Designing an antibody Fv against a translational machinery protein from Oxalobacteraceae

The target, possibly a single domain of this protein: MSFQHAVVWLDQTEAHVIHFTRDDAETEVIKTTSQHKKAGVVSNNRAEEDTTYMDEVIAALTEAKQILVVGPGQEKLALMRHMTKAHADTADKVVSVETVDHPNDGELLTYARKYFVKSDLTH

The starting Fv: VH: QVQLVQSGAEVKKPGASVKVSCKGSGYTSTGNDLHWVRQAPGQRLEWIGEISYIFGWKKYNQKFKGRVTLTVDISASTAYMELSSLRSEDTAVYYCARPGWIYRVWLPFAIWGQGTLVTVSS VL: DVVMTQSPLSLPVTPGEPASISCRSSQSLLDSDGYTELNWYLQKPGQSPQLLIYGASNRASGVPDRFSGSGSGTDFTLKISRVEAEDVGVYYCMQSLEDPRTFGQGTKVEIK

Backbone model:
């Protein structure tokens, strides 16, 4: 089943992608494999490691028609920069980028459903 | 065209509070964190904090925590900054500013209000 | 806090000549995705700041080609290839990597 709406919350280590309708939701968690982020190790391939994480997050979003992007730090902006560069069609589906601390998945879904009330998220 | 229109200049006495408004008009955009920045006469720009316009989540520069309160009224498309226990060193122009999106590139402080002069004097 | 240090603080220029402004940060401004969180603003007399350069080297929409930014890590430069009268004002660098966002002291550019 193709969901029309998605929300992604991400920080430097993981992303939570929720596809949803009024009544249903499906969650995917994508974690970075970057060693420099987990262990603090300086790496010459930092950009490639972040590209892999960002590509995985974007792949989880490509089926959505409208996307809400949230997070506490700069990673939501890094996602938008990468998406715009490499996946412009998905970037065009992002309806807002907002600062949100670390909600649990239930809170995240509640925020997202509220946001899309006027945009017919119940289809 | 996105515009940020701020409330007018204010003169306050030490110990009072001031509440500056910032109304968005013209066009709603997607990148709705709103920031507040001030500039005392002849001084550098100083970040006060940010508020998530839709969710109301806030960050404050620690320098101002406890004296500043950021709020939004979504129905009026208006954000507010309230600064309490005013001192003479709070005399400054207060700006609201927000990110902008150009080809899905997030640009920090791309759109600024016109500024609100707050003068604190006895 | 990330400290931003500009030089010079005052820059009298002759119209038509180049100008160069230095900005140094107390820590690297390179984000984990390879983006540099260094921005330049111009505040013309009596006006709000306006964005000139983002990501160290990218001109914002409507900014003339005579403005260019360069640098990486902790050392950054804004250049004006030929200064015009409308370029007078105070130039600020600003880092957007860490909270609180912080600005340099400003460089006042004026016609001599």
């Amino acid at each position: 089943m193709s969901f029309q709406h998605a929300v992604v919350w991400l920080d430097q280590t993981e992303a939570h992608v929720i596809h949803f309708t009024r009544d249903d939701a499906e969650t995917e968690v994508i974690k970075t494999t970057s060693q420099h982020k987990k262990a603090g190790v300086v790496s010459n391939n930092r950009a490639e490691e972040d590209t892999t994480y960002m590509d995985e997050v974007i792949a989880a979003l490509t089926e959505a028609k409208q996307i809400l992007v949230v997070g506490p730090g700069q990673e939501k902006l890094a996602l938008m920069r990468h998406m715009t560069k490499a996946h412009a069609d998905t970037a065009d589906k992002v309806v807002s980028v907002e600062t949100v601390d670390h909600p649990n998945d239930g809170e995240l879904l509640t925020y997202a459903r509220k946001y899309f009330v006027k945009s017919d998220l119940t289809h | 065209q996105v515009q940020l229109v701020q409330s007018g200049a204010e003169v306050k006495k030490p110990g009072a509070s001031v509440k500056v408004s910032c109304k968005g008009s013209g066009y709603t955009s997607t990148g709705n964190d709103l920031h507040w920045v001030r500039q005392a006469p002849g001084q550098r720009l100083e970040w006060i904090g940010e508020i998530s316009y839709i969710f109301g989540w806030k960050k404050y520069n620690q320098k101002f925590k406890g004296r500043v309160t950021l709020t939004v009224d979504i129905s009026a498309s208006t954000a507010y900054m309230e600064l309490s226990s005013l001192r003479s060193e709070d005399t400054a122009v207060y700006y609201c500013a927000r990110p902008g999106w150009i080809y899905r590139v997030w640009l920090p402080f791309a759109i600024w209000g016109q500024g609100t002069l707050v003068t604190v004097s006895s | 806090d990330v400290v931003m240090t500009q030089s010079p603080l005052s820059l009298p220029v002759t119209p038509g000549e180049p100008a160069s402004i230095s900005c140094r940060s107390s820590q690297s401004l390179l984000d984990s995705d390879g983006y540099t969180e260094l921005n330049w603003y111009l505040q013309k007399p009596g006006q709000s700041p306006q964005l000139l350069i983002y990501g160290a080297s990218n001109r914002a929409s409507g900014v003339p080609d005579r403005f260019s930014g360069s640098g990486s890590g902790t050392d950054f430069t804004l250049k004006i290839s030929r200064v015009e009268a409308e370029d007078v004002g105070v130039y600020y660098c600003m880092q957007s990597l860490e909270d609180p966002r912080t600005f340099g002291q400003g460089t006042k550019v004026e016609i001599k």

The site includes a target strand running from Ser96 to Val100 and helices bearing Leu77, Arg81, Tyr111 and Tyr115. Binder residues are marked HC (heavy chain) or LC (light chain), and unmarked residues are the target's. Numbering is sequential along each chain. Initially, the HC loops cover the strand and nearby helices, while LC Asp31, Asp33 and Glu37 form salt bridges with the target's Arg81.

Every structure here, and every gain, loss or tie, is computed rather than measured. Each design is built on and compared with the template, the best design so far.

HC N32R/R104W with LC Y35D replaces HC Asn32, which grazes the strand; HC Arg104, which meets Thr84 and pairs with Asp92; and LC Tyr35, which rests on Arg81. Which is predicted to bind more tightly, variant or template? The template. The variant has no reliable pose, so the lost salt bridge is only one possible cause.

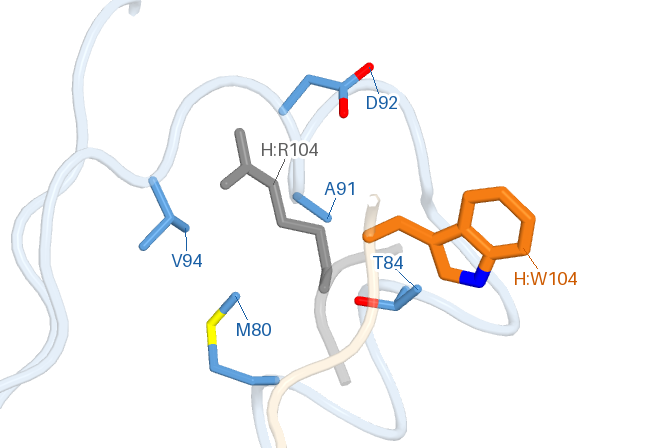
HC R104W, overlaid on the template's pose near Thr84 and Asp92, with the old side chain gray, the new orange and target residues blue. Each close-up shows one of several predicted models, with close polar atoms joined by dashes; the text follows the consensus of the predictions, so the two can differ.

HC Ser52 hydrogen-bonds to Glu98, HC Ile54 lies against Glu98 and Tyr115, and LC Ser32 skims Arg46, Asp50 and Glu75. What's the verdict on HC S52Y/I54K with LC S32Y? Unfavourable, with weaker predicted binding. Its placement is uncertain, though tyrosine may crowd the strand.

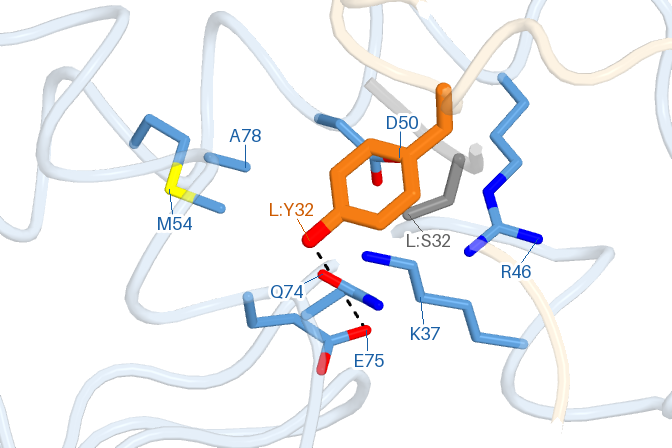
LC S32Y near Arg46, Asp50 and Glu75.

Is HC R104M, changing only the arginine beside Thr84 and Asp92, a gain-of-affinity substitution? No, it reduces predicted affinity. No dependable pose emerges, but neither methionine nor the earlier tryptophan can pair with Asp92, suggesting that the positive charge matters.

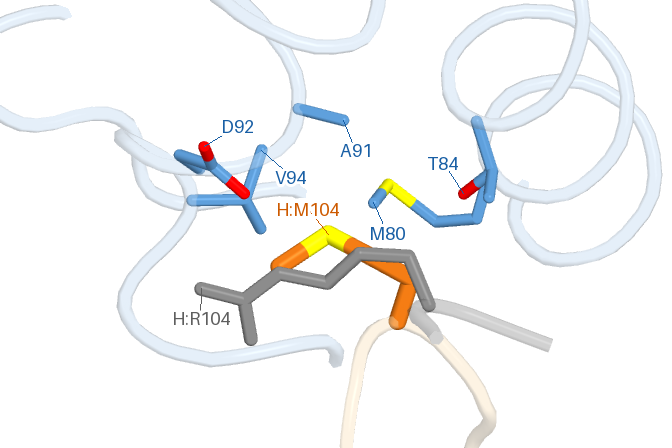
HC R104M near Thr84 and Asp92.

HC Thr30 brushes Val95 and Ser96, HC Trp57 leans on Asp101, and LC Ser32 sits at the rim by Arg46. Does HC T30Y/W57R with LC S32I leave binding intact? No, it impairs modelled binding. Without a trustworthy pose, contacts cannot say why.

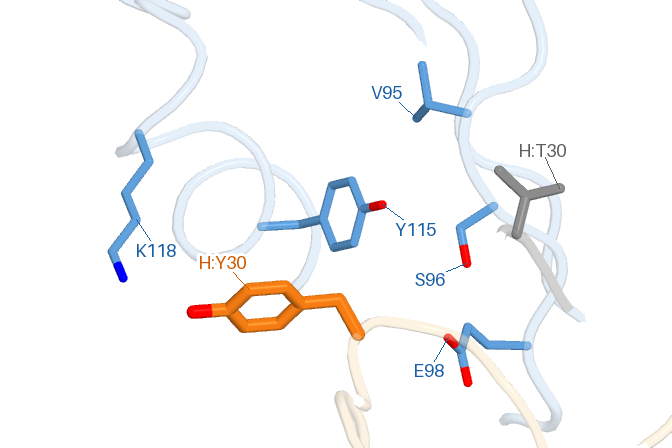
HC T30Y, overlaid on the template's pose near Val95, Ser96 and Tyr115.

HC W57H puts a smaller ring in place of the tryptophan on Asp101. Is that enhancing, neutral or detrimental? About neutral, by prediction. Histidine only grazes Thr99, HC Ser52 gains a hydrogen bond to the Thr99 backbone, and HC Phe55 loses its Glu98 contact. The large ring appears dispensable.

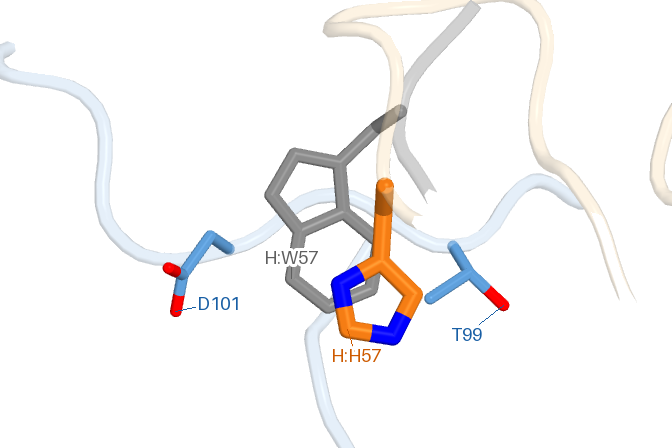
HC W57H beside Thr99 and Asp101.

Does HC W57D, exchanging that same tryptophan on Asp101 for an acid, weaken the interaction? No, the predicted interaction tightens greatly, and this becomes the template. HC Asp57 touches Val100 and hydrogen-bonds to the Asp101 backbone. Glu98 loses contact with HC Phe55 but gains it with HC Asp33, and bonds to the backbones of HC Tyr53 and Ile54. A short hydrogen-bond acceptor probably lets the loop settle closer than either ring does.

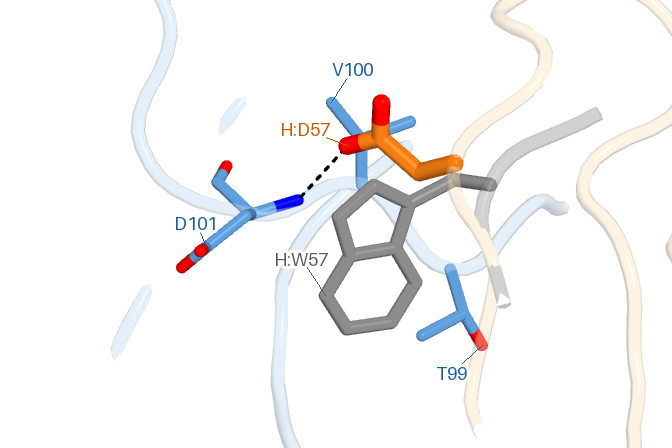
HC W57D beside Thr99, Val100 and Asp101.

HC Lys59 bonds to the Pro72 backbone and lies along Thr99, HC Trp101 covers Met80, and LC Ser32 skims Arg46 and Asp50. Which should bind more tightly, the template or HC K59M/W101L with LC S32N? The template, by a wide predicted margin. The pose is unresolved; losing lysine's hydrogen bond or tryptophan's broad surface could contribute.

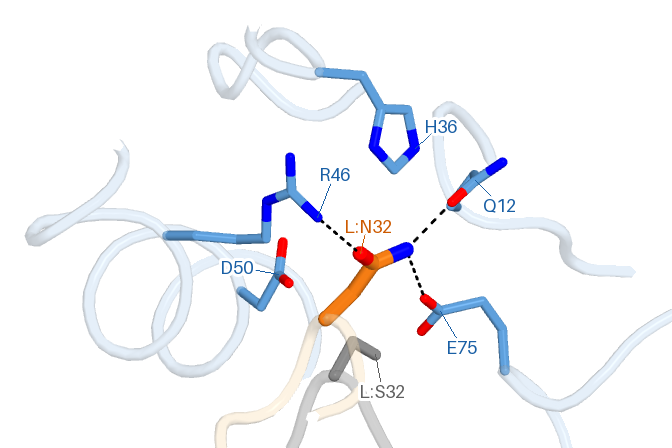
LC S32N near Arg46 and Asp50.

HC Asp33 hydrogen-bonds to Thr99 while close to the like-charged Glu98, HC Asp57 holds the Asp101 backbone, and HC Trp101 meets Met80. What's the verdict on HC D33N/D57N/W101L? Strongly unfavourable for computed binding, with no settled pose. The amides may accept hydrogen bonds less well than the acids, but HC W101L, shared with the previous design, is also a suspect.

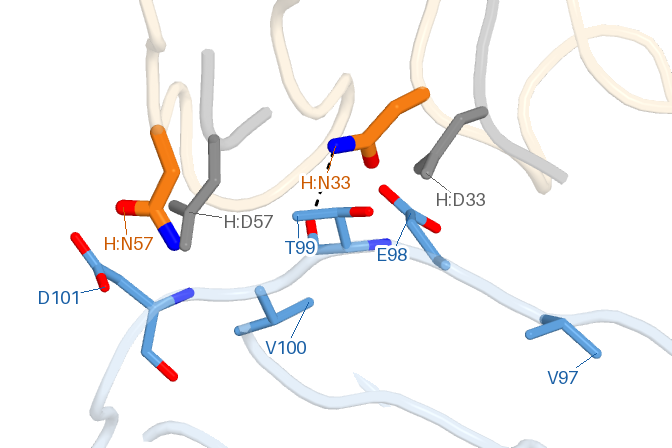
HC D33N/D57N along Glu98, Thr99 and Asp101.

HC Gly31 lightly touches Ser96 and Glu98, HC Ile54 contacts Glu98, Tyr111 and Tyr115, and HC Trp106 sits on Leu77 and Val97. Does HC G31E/I54G/W106Y gain affinity? No, predicted affinity falls sharply. HC Glu31 reaches Tyr115 and HC Tyr106 keeps Leu77, but HC Gly54 makes scant contact, and Glu98 loses its hydrogen bonds to HC Ser52 and Tyr53. Removing isoleucine may loosen the loop, though no change is isolated.

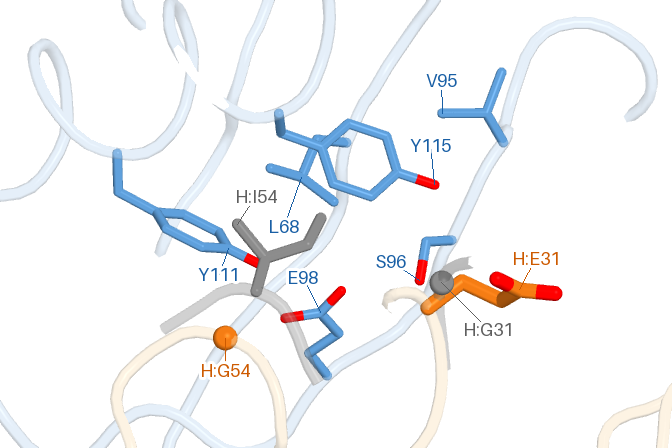
HC G31E/I54G near Glu98, Tyr111 and Tyr115.

HC Asn32 now hydrogen-bonds along Ser96 to Glu98, HC Trp106 rests on Leu77 and Val97, and HC Pro108 has no lasting target contact. Does HC N32G/W106Y/P108W leave binding intact? Yes, and predicted binding improves, so all three changes enter the template. HC Gly32 only brushes the strand, HC Tyr106 retains both partners, HC Trp108 reaches Leu77, and LC Asp31 bonds to Gln74. Fuller burial of Leu77 may help, but the credit belongs to the set.

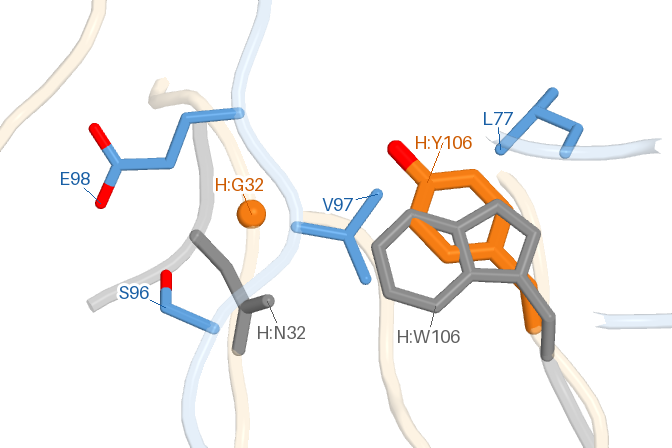
HC N32G/W106Y near Leu77, Val97 and Glu98.

HC Tyr53 bonds to Glu98 through its backbone, HC Pro99 makes no stable target contact, and LC Arg101 grazes Gln74. Is HC Y53I/P99A with LC R101H enhancing, neutral or detrimental? Enhancing, by prediction, and the changes carry forward. HC Ile53 keeps the backbone bond, while the other new residues make no persistent contact. HC Trp101 gains packing and a hydrogen bond with Val94, and HC Phe55 regains Glu98, although bonds to Thr84 and Gln74 lapse. The benefit may come indirectly, through loop shape.

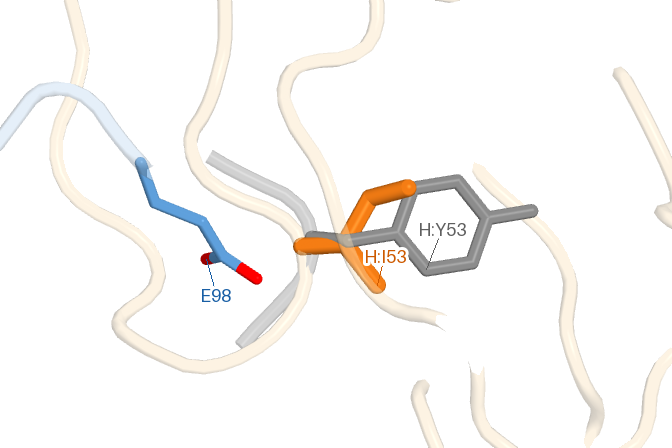
HC Y53I beside Glu98.

HC S52A removes the hydroxyl that bonds to Glu98. Does it weaken the interaction? No, the modelled interaction is essentially unaffected, and the template keeps serine. Alanine nestles against Glu98, and a new bond from the HC Phe55 backbone to that glutamate may compensate.

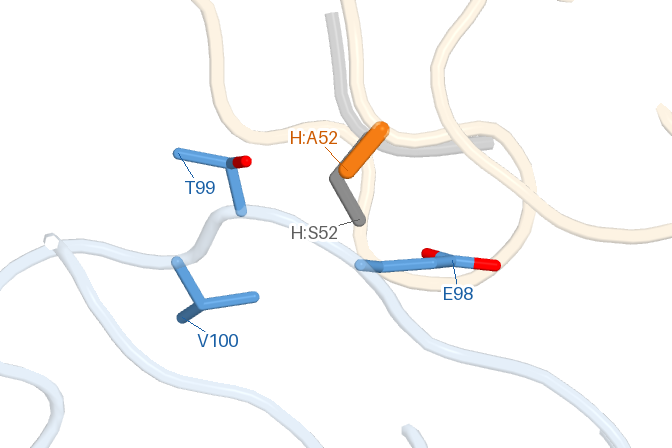
HC S52A beside Glu98 and Thr99.

HC Phe55 fits among Leu68, Val70, Glu98, Val100, Leu108 and Tyr111; HC Thr30 skims Val95, Ser96 and Tyr115; HC Tyr103 has no regular target partner. Which should bind more tightly, HC T30W/F55T/Y103K or the template? The template is predicted to be far tighter. The variant cannot be placed reliably, but small, polar threonine would plausibly underfill this largely hydrophobic pocket.

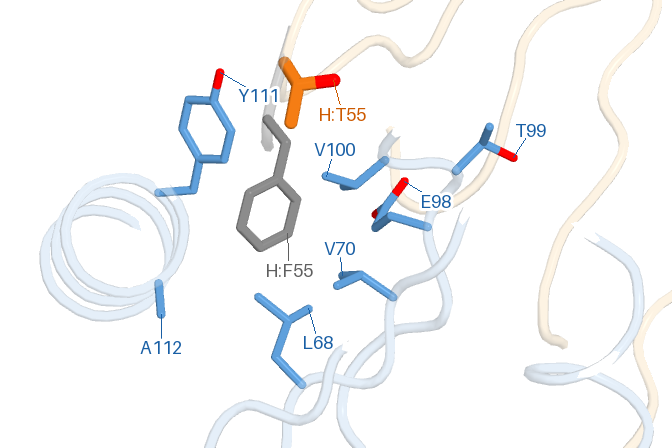
HC F55T among Leu68, Val70, Val100 and Tyr111.

HC Asp33 bonds to Thr99, HC Phe55 occupies that pocket, and LC Asp33 touches Ala78 and pairs with Arg81. What's the verdict on HC D33Q/F55I with LC D33W? Unfavourable, with much weaker predicted binding. HC Gln33 bonds to Thr99's backbone but not its side chain, and HC Ile55 misses Leu68, Val70 and Leu108. LC Trp33 spreads onto Asp50, Met54 and Glu75 at the cost of the salt bridge, while Glu98 loses its bonds to the HC backbone. The added surface apparently cannot repay these combined losses.

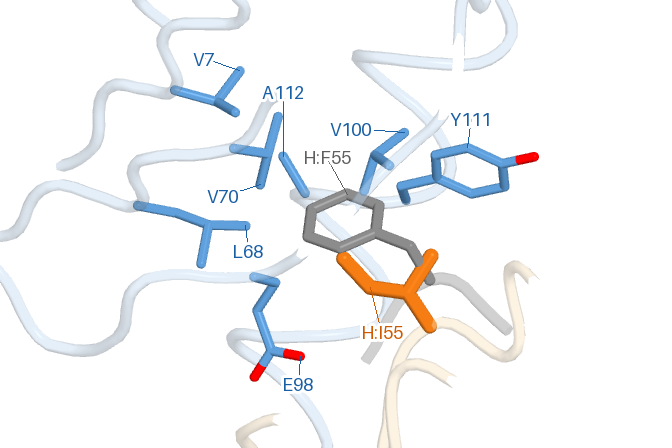
HC F55I among Leu68, Val70, Val100 and Tyr111.

The best design overall carries HC N32G/Y53I/W57D/P99A/W106Y/P108W and LC R101H. It is predicted to bind far better than the start, with a confidently modelled interface.

Its sequence: VH: QVQLVQSGAEVKKPGASVKVSCKGSGYTSTGGDLHWVRQAPGQRLEWIGEISIIFGDKKYNQKFKGRVTLTVDISASTAYMELSSLRSEDTAVYYCARAGWIYRVYLWFAIWGQGTLVTVSS VL: DVVMTQSPLSLPVTPGEPASISCRSSQSLLDSDGYTELNWYLQKPGQSPQLLIYGASNRASGVPDRFSGSGSGTDFTLKISRVEAEDVGVYYCMQSLEDPHTFGQGTKVEIK

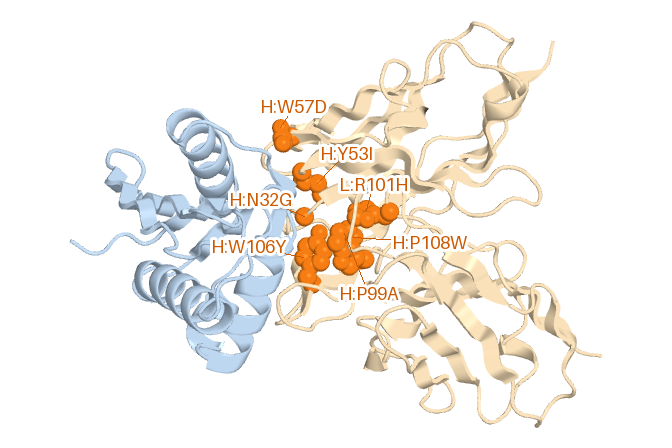
The final complex, with the target pale blue, the binder pale orange and side chains that differ from the start as orange spheres.

What, then, does this target want? The predictions favour a close, hydrogen-bonded fit from Glu98 to Asp101. Aspartate at HC 57 is the only gain traced to a single change, and it works alongside HC Asp33 on Thr99, HC Lys59 on Pro72 and the HC 53 and 54 backbones on Glu98. HC 52 accepts serine or alanine.

Around that strand, the favoured designs place large hydrophobic side chains: HC Phe55 in its pocket, HC Ile54 on Tyr115, HC Trp101 on Met80, and aromatics at HC 106 and 108 over Leu77. They also match charges, with HC Arg104 facing Asp92 and the LC acids surrounding Arg81. The predictions argue against neutralising HC Arg104 and, less certainly because those changes come in groups, against shrinking HC 54, 55 or 101 or trading the acidic contacts for bulk.